The target is subunit S of a restriction endonuclease from the Terrabacteria group, or possibly one domain of it. In such enzymes, the S subunit generally provides DNA sequence recognition.

Target sequence: MVTLDRLTLLISRGIAPKYDDDSTQIVLNQKCIRDHYIDTLQARRHKPKVINEKWLQYGDLLINSTGEGTLGRAAQVWFVPENMTVDSHVTIIRPQNQLLLFYIGLWGISHEREIEALHTGSTGQTELPRDRVKAMELRLPDNDTLTRFNDVIAPMVSAIVVNQQENARLASVRDALLPKLMSGEIDVSEIDI

The starting design is a 63-residue minibinder: DDDDDDDDDFLFVVYKLLKEGKPILALIFIFNYFPEFNAADDDDDDNDKAFDKIEKVFRKLQK

Predicted structure:
């Protein structure tokens, strides 16, 4: 058993954003993290600032860290993020290296109840303390086991990501056409989905 | 009673979750199946059995 802190490069809350709809810089909030999925369409934009280590990276594990009913929800970044960070309601957990990437990510996703149980605070002001997260214990498998695990998991993650992208594309097509279908302006036989 | 029943149950659960469009739940189930990831002090042979079962599922699904 080792601490999560020893297996990670970063365990930190995000930024306090100043929202700016004209910016190219994206900030995810706790609404973006649901059902182990990161929904970037829910994201806001924020005034540019120096962010450094809080720029999201592929493989970052994101944990909702405030809010009754949402605290403890976990998802791993399975895409290459661009100009993207999280707000202060979300904790960034960055695996130490590529070998630990999916192990740490799936550990977090599999332990949402244990993570939620770390919360503190009075009625209506629950939060997830960083030092309690850092002190969580997990096994450290040997490198051969982690390598074999990655060889199994990586194709599954790739397939999930492809399916998520196709679902977003189909939803975009549906939403562009739905007003016309509701008004009767378009013949459904002309839609190629 | 039958040792093969445990292997069939693992494959059935993973296959069912994937067929139901619940691949992240399948990943969670796979993660929790490895004895080395959990509190048991099992040897490398138990991990080899887990990997063999997972490979069988992938072969069936890629068809």
């Amino acid at each position: 058993m080792v601490t999560l802190d020893r297996l990670t490069l970063l365990i930190s809350r995000g930024i306090a954003p100043k929202y700016d709809d004209d910016s190219t810089q994206i900030v995810l909030n706790q609404k973006c993290i649901r059902d182990h999925y990161i929904d970037t369409l829910q994201a806001r934009r924020h005034k540019p600032k120096v962010i450094n280590e809080k720029w999201l990276q592929y493989g970052d594990l994101l944990i909702n860290s405030t809010g009754e009913g949402t605290l403890g929800r976990a998802a791993q970044v399975w895409f290459v993020p661009e100009n993207m960070t999280v707000d202060s309601h979300v904790t960034i957990i960055r695996p130490q290296n590529q070998l630990l990437l999916f192990y740490i990510g799936l550990w977090g996703i599999s332990h949402e109840r244990e993570i939620e149980a770390l919360h503190t605070g009075s009625t209506g002001q629950t939060e997830l303390p960083r030092d309690r997260v850092k002190a969580m214990e997990l096994r450290l498998p040997d490198n051969d086991t982690l390598t074999r695990f990655n060889d199994v998991i990586a194709p599954m993650v790739s397939a999930i990501v492809v399916n998520q992208q196709e679902n977003a594309r189909l939803a975009s097509v549906r939403d562009a056409l739905l007003p016309k279908l509701m008004s009767g302006e378009i013949d459904v036989s002309e839609i190629d989905i | 009673d039958d040792d093969d029943d445990d292997d069939d149950d693992f494959l059935f659960v993973v296959y069912k979750l994937l067929k139901e469009g619940k691949p992240i739940l399948a990943l969670i189930f796979i993660f929790n199946y490895f004895p080395e990831f959990n509190a048991a002090d099992d040897d490398d042979d138990d991990n080899d059995k887990a990997f063999d079962k997972i490979e069988k599922v992938f072969r069936k699904l890629q068809k």

The site is largely helical, spanning target residues Y103 to H111 and T145 to Q164, with H36, R139 and P141 contributed by loops. The binder faces it with helices 2 and 3. All structures and binding effects here are computed rather than measured, so they may be mistaken. Each design is made from, and compared with, the best one so far, called the parent.

How do the replacements I24V, F34R and A40T change binding to the target?

Result: They are predicted to erode it. In the parent, binder I24 rests against target H36, W78 and I160, F34 meets target F149, and loop residue A40 grazes target R139. Putting charged arginine beside an aromatic ring may be costly, but this design cannot be placed reliably, so the cause stays open.

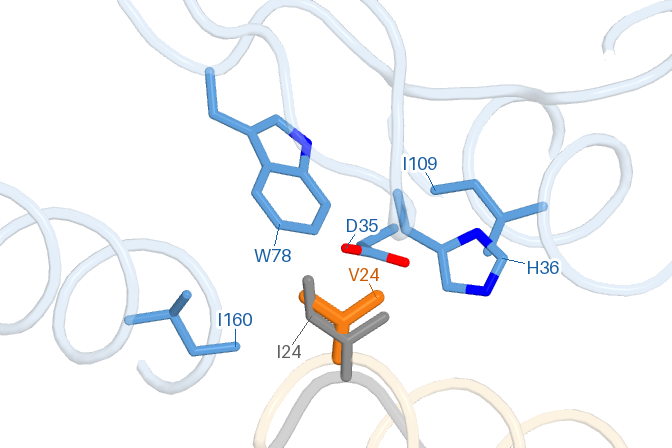
I24V near target H36, W78 and I160, with the old side chain gray, the new one orange and target residues blue. Here and below, any dashes link polar atoms that lie close in one sampled model; the description keeps to bonds found in a majority of the models.

How do A39Y and D44R alter the interaction?

Result: The modelled interaction is essentially unaltered, and the parent stays. Binder position 39 keeps its hydrogen bond to target R139, which uses the backbone and survives the new side chain. In helix 3, R44 turns a like-charge approach to target D142 into a salt bridge, without evident benefit.

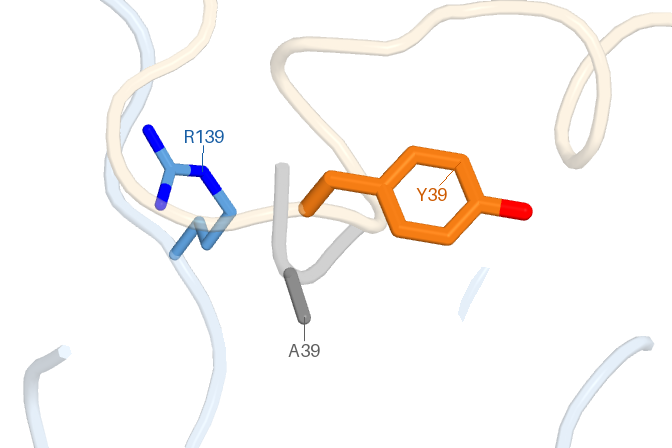
A39Y beside target R139.

Do P35V and D48N disrupt association with the target?

Result: No, association is predicted to improve, and this design becomes the parent. Binder P35 had no lasting contact, whereas V35 leans on target R139. N48 gives up the salt bridge to target R148. Binder F34 now reaches target Y103, P141 and T145, while E36 and F37 lose contacts there. Removing proline may let helix 2 settle differently, though neither replacement is tested alone.

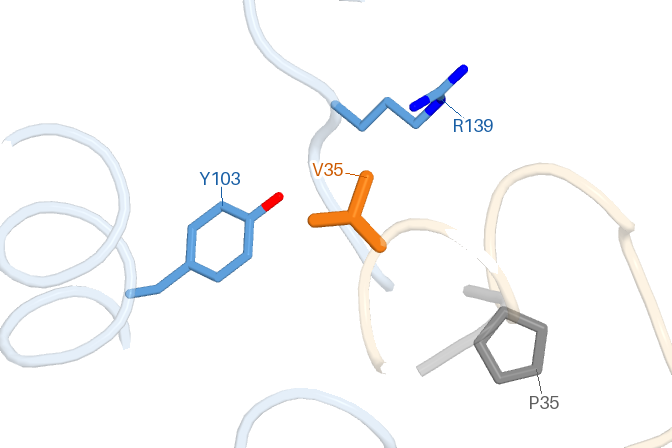
P35V near target Y103 and R139, with the old binder laid onto the new pose.

How does a design with P23I, I28V and N47L compare with the parent?

Result: It probably outperforms the parent by a wide margin, and all three replacements are carried forward. In helix 2, I23 adds target M156 to proline's contact with I160, while the smaller V28 only brushes target I109 and S110. In helix 3, L47 makes light contact with target T145, and N48 gains a hydrogen bond to target R148. Fuller nonpolar coverage around M156 is a plausible contributor.

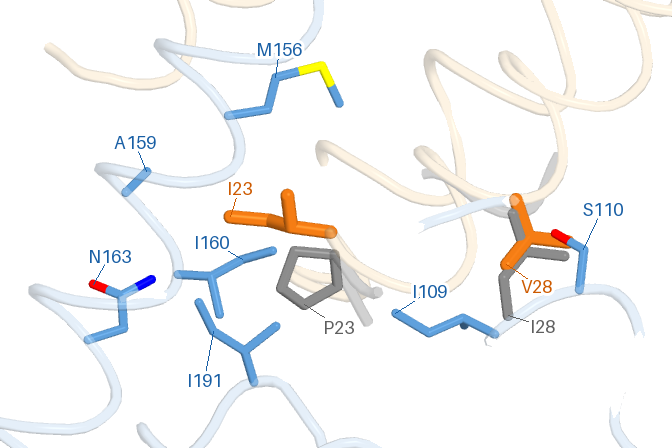
P23I and I28V with target I109, S110, M156 and I160.

Is a colleague right that L27A, A50V and K56E make the binder bind more poorly?

Result: No, it is predicted to bind more strongly, and it becomes the parent. Binder L27 touched target L106, I153 and M156, and alanine retains only L106. However, binder I23 gains target A159 and I30 gains target V152, so a smaller residue may let its neighbours sit closer. Positions 50 and 56 make no persistent target contact before or after, but could contribute through the binder's fold.

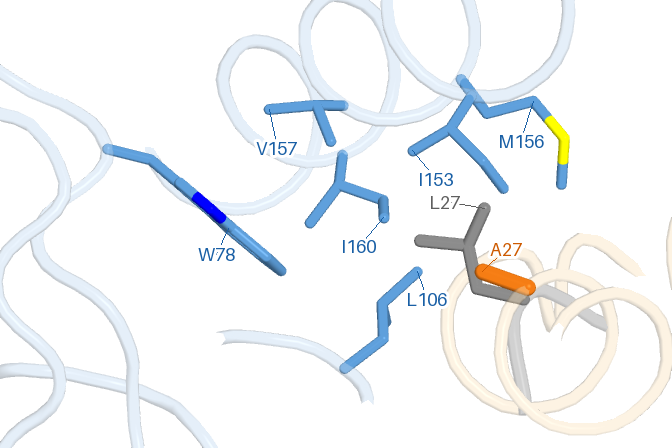
L27A facing target L106, I153 and M156.

What do I24V, L47M and F51K do to binding?

Result: They erode predicted binding severely. V24 keeps target H36 and I160, and M47 shifts from target T145 to R148. K51 loses the phenylalanine's contact with target F149 and reaches D151, while binder F34 slips off target Y103, P141 and L146. A flexible, charged lysine is probably a poor substitute for a ring on this nonpolar patch.

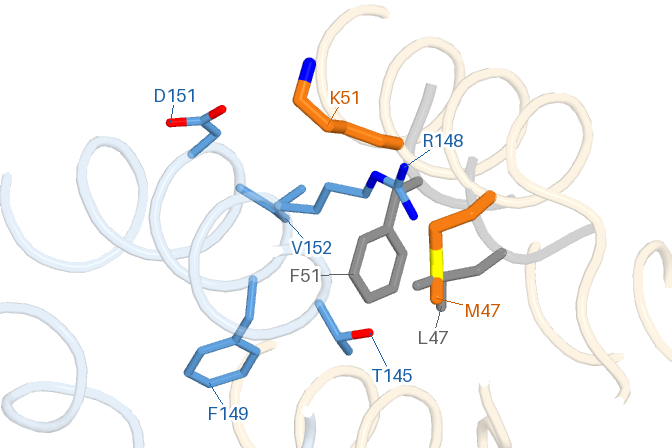
F51K and L47M with target T145, R148, F149 and D151.

What happens to the interaction with I24L, N32E and N38A?

Result: It is predicted to stay much the same, so the parent is kept. L24 meets target H36 and I160 as isoleucine did, and A38 still touches target P141. E32 loses only a faint contact with target S110. These helix 2 positions appear to have some latitude.

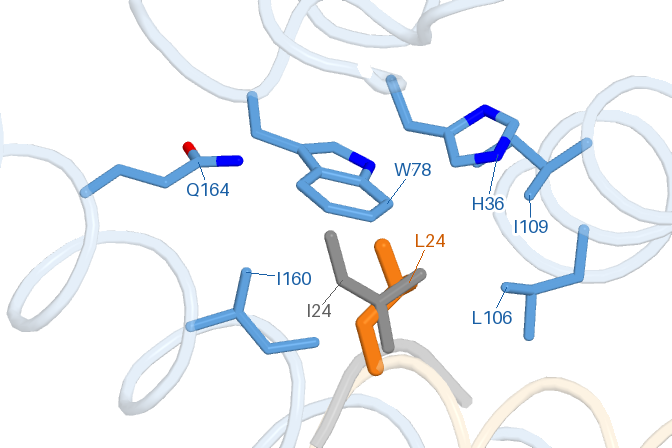
I24L near target H36 and I160.

Do N32L and F51Y disrupt association?

Result: Yes, modelled association is badly disrupted. L32 skims target S110 just as asparagine did. Y51 keeps target R148 and V152 but loses F149, and binder I30 and F34 lose target V152 and L146, respectively. Tyrosine's added hydroxyl may fit poorly here and unsettle nearby packing.

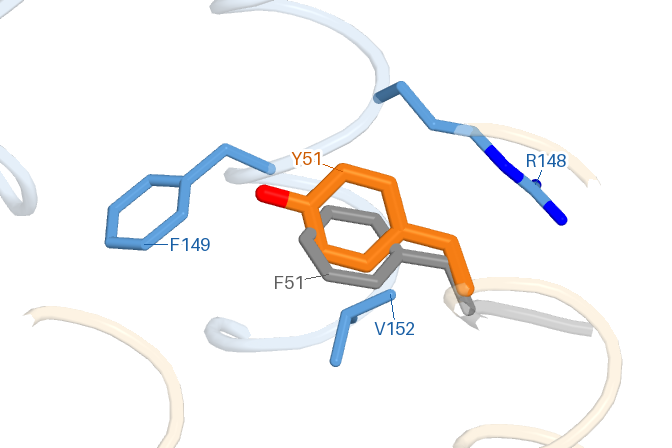
F51Y with target R148, F149 and V152.

How does the pair A27F and F31A fare against the parent?

Result: It probably underperforms by a long way. The parent's F31 lies among target Y103, L106, W107, S110, H111 and F149, with A27 next to L106. No dependable binding arrangement emerges for this design. Moving the ring one helical turn likely empties an aromatic pocket while crowding position 27.

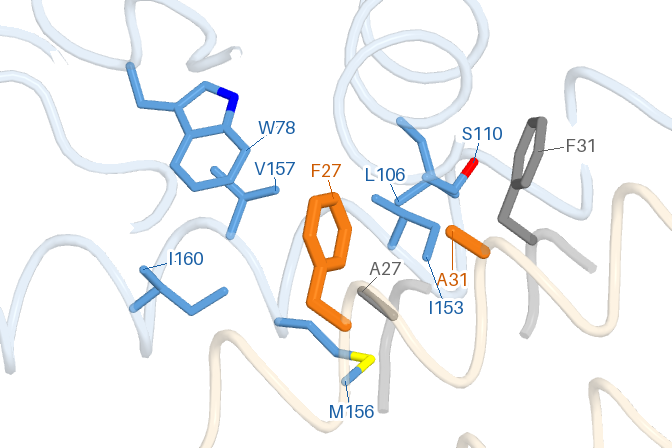
A27F and F31A near target L106, S110, I153 and M156.

Would a colleague be right to expect poorer binding from F34W and D52N?

Result: Yes, predicted binding is much poorer. W34 touches the same target residues as phenylalanine: Y103, P141, T145, L146 and F149. N52 trades a salt bridge with target R148 for a hydrogen bond, and binder I30, N38 and L47 each lose contact with part of the site. The larger ring may push its neighbours away, or the lost charge may matter.

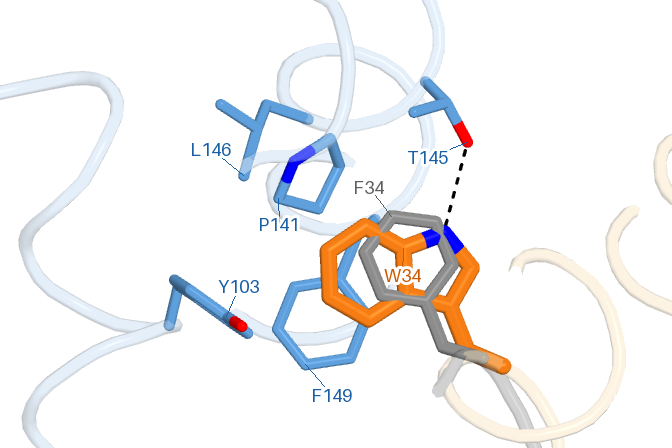
F34W among target Y103, P141, T145, L146 and F149.

How do A26I and I30L change binding?

Result: They sharply erode it in the prediction. In the parent's helix 2, A26 just reaches target M156, and I30 sits against target V152, I153 and M156. The new design has no trustworthy placement to inspect. Added bulk at 26 or different branching at 30 could spoil a close fit.

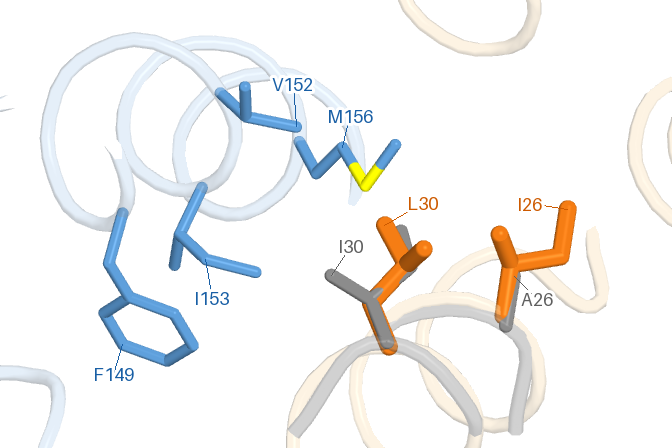
I30L and A26I near target V152, I153 and M156.

How do G21N, V28Y and F51L alter the interaction?

Result: The predicted interaction is greatly diminished. Loop residue N21 gains a hydrogen bond to target N163, and Y28 contacts target S110 more firmly than valine did. L51 retains target R148 and V152 but loses F149, and binder L47 leaves target T145. This suggests that nonpolar character alone is insufficient at 51.

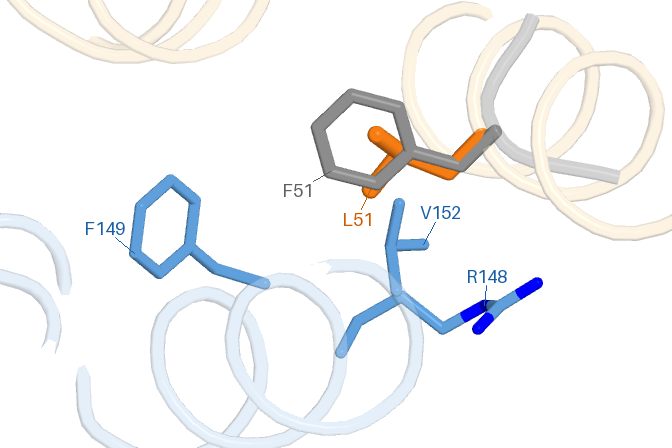
F51L with target R148, F149 and V152.

Is association disrupted by A27V, F31W and A39W?

Result: Yes, it is predicted to weaken. V27 extends beyond target L106 to I153, M156 and I160. W31 keeps most of its pocket and hydrogen-bonds to the backbone of target Y103, but loses S110. W39 no longer rests on target R139, and binder I30 loses target V152. The added bulk may prevent close seating despite the new contacts.

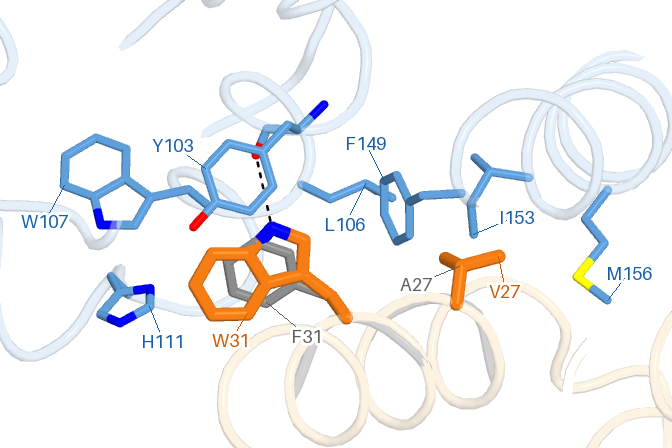
F31W and A27V with target Y103, L106, W107 and M156.

How do A26Y and F51W compare with the parent?

Result: The design probably falls far short of it. Y26 presses on target M156, which alanine only grazed, and W51 preserves contact with target R148, F149 and V152. Yet binder A27, I30 and F34 lose target L106, V152 and L146, respectively. Either large ring could be propping helix 2 away from the surface.

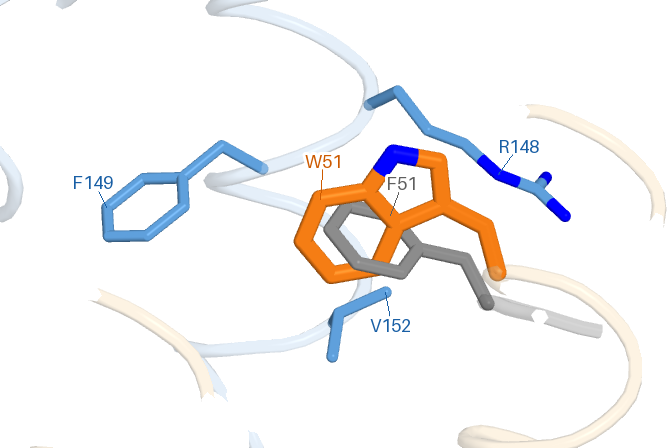
F51W against target R148, F149 and V152.

A colleague expects I30W, F31H and F34Y to weaken binding; is that so?

Result: Yes, it is expected to be far weaker. In the parent, binder I30 covers target V152, I153 and M156, while F31 and F34 share target Y103 and F149. The new contacts cannot be modelled with confidence. Enlarging one side chain and making two rings more polar probably suits this hydrophobic surface poorly.

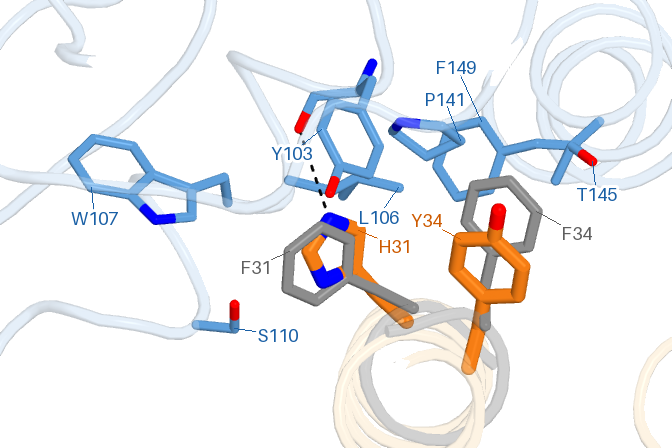
F31H and F34Y near target Y103, W107, P141 and F149.

What is the effect of I24S, F51H and E55K on binding?

Result: Computed binding drops steeply. S24 loses target H36 and scarcely reaches I160. H51 loses target F149 and hydrogen-bonds to D151. K55 exchanges a salt bridge with target R148 for one with D151, giving up V152. Binder F34 also leaves target Y103 and P141. The new polar bonds apparently cannot repay the lost nonpolar contact.

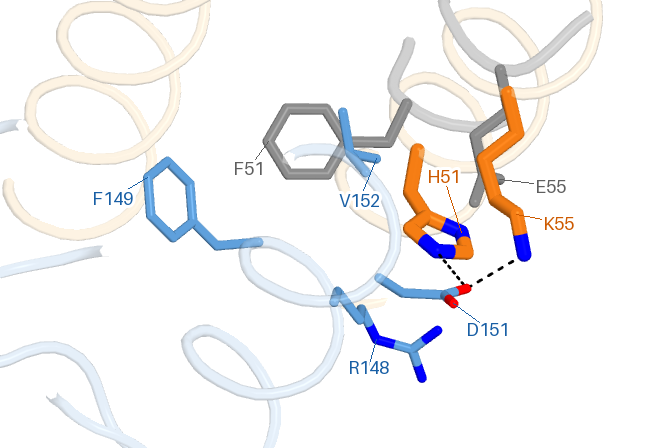
F51H and E55K with target R148, F149, D151 and V152.

How does the interaction respond to I24L and N38E?

Result: It is predicted to be about unchanged, and the parent stands. L24 again preserves target H36 and I160. E38 keeps target P141 and adds a hydrogen bond to T145, while binder I23 loses target A159. Small gains and losses may cancel.

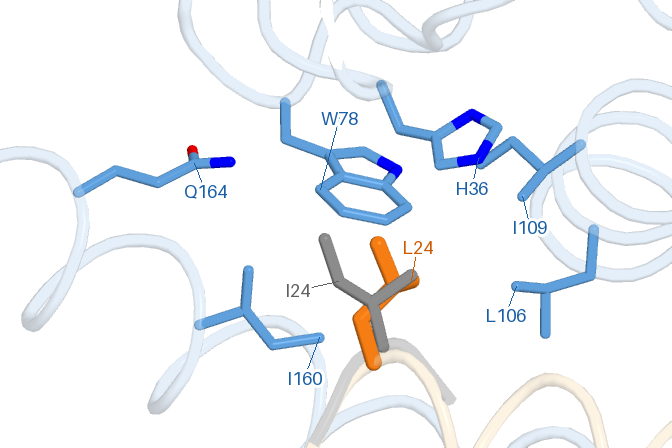
I24L beside target H36 and I160.

The best design overall is the one that introduced L27A, A50V and K56E, and it also carries P23I, I28V, P35V, N47L and D48N. It is predicted to bind far better than the start, with a confidently modelled interface.

Final sequence: DDDDDDDDDFLFVVYKLLKEGKIILAAVFIFNYFVEFNAADDDDDDLNKVFDKIEEVFRKLQK

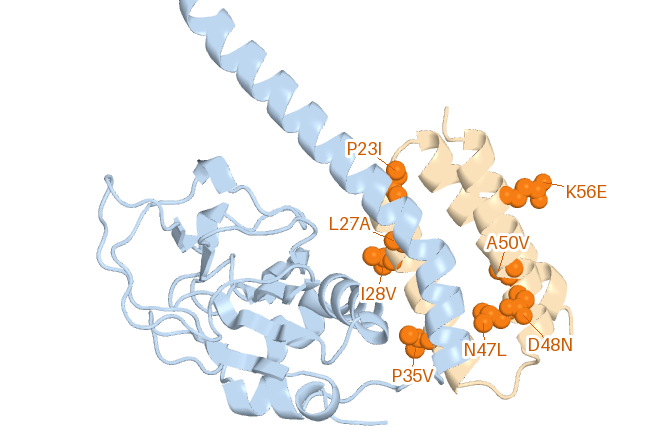
The final complex, with the target pale blue, the binder pale orange and side chains that differ from the start shown as orange spheres.

For this target, the predictions favor a closely fitted nonpolar face, although grouped replacements make each position's role an inference. They favor phenylalanine at binder positions 31, 34 and 51, surrounding target F149. F31 also reaches target Y103 and W107, F34 reaches P141 and L146, and F51 reaches R148 and V152. Every design that replaces one of these rings fares worse, even with another aromatic.

Along the target's V152 to I160 stretch, the predictions favor isoleucine at binder 23 and 30, isoleucine or leucine at 24, and small alanines at 26 and 27. Binder D52 and E55 complement target R148, while position 38 accepts several side chains. The changes to avoid are extra bulk in the tightly fitted centre, shorter side chains at 24, and trading nonpolar contact for new hydrogen bonds or salt bridges.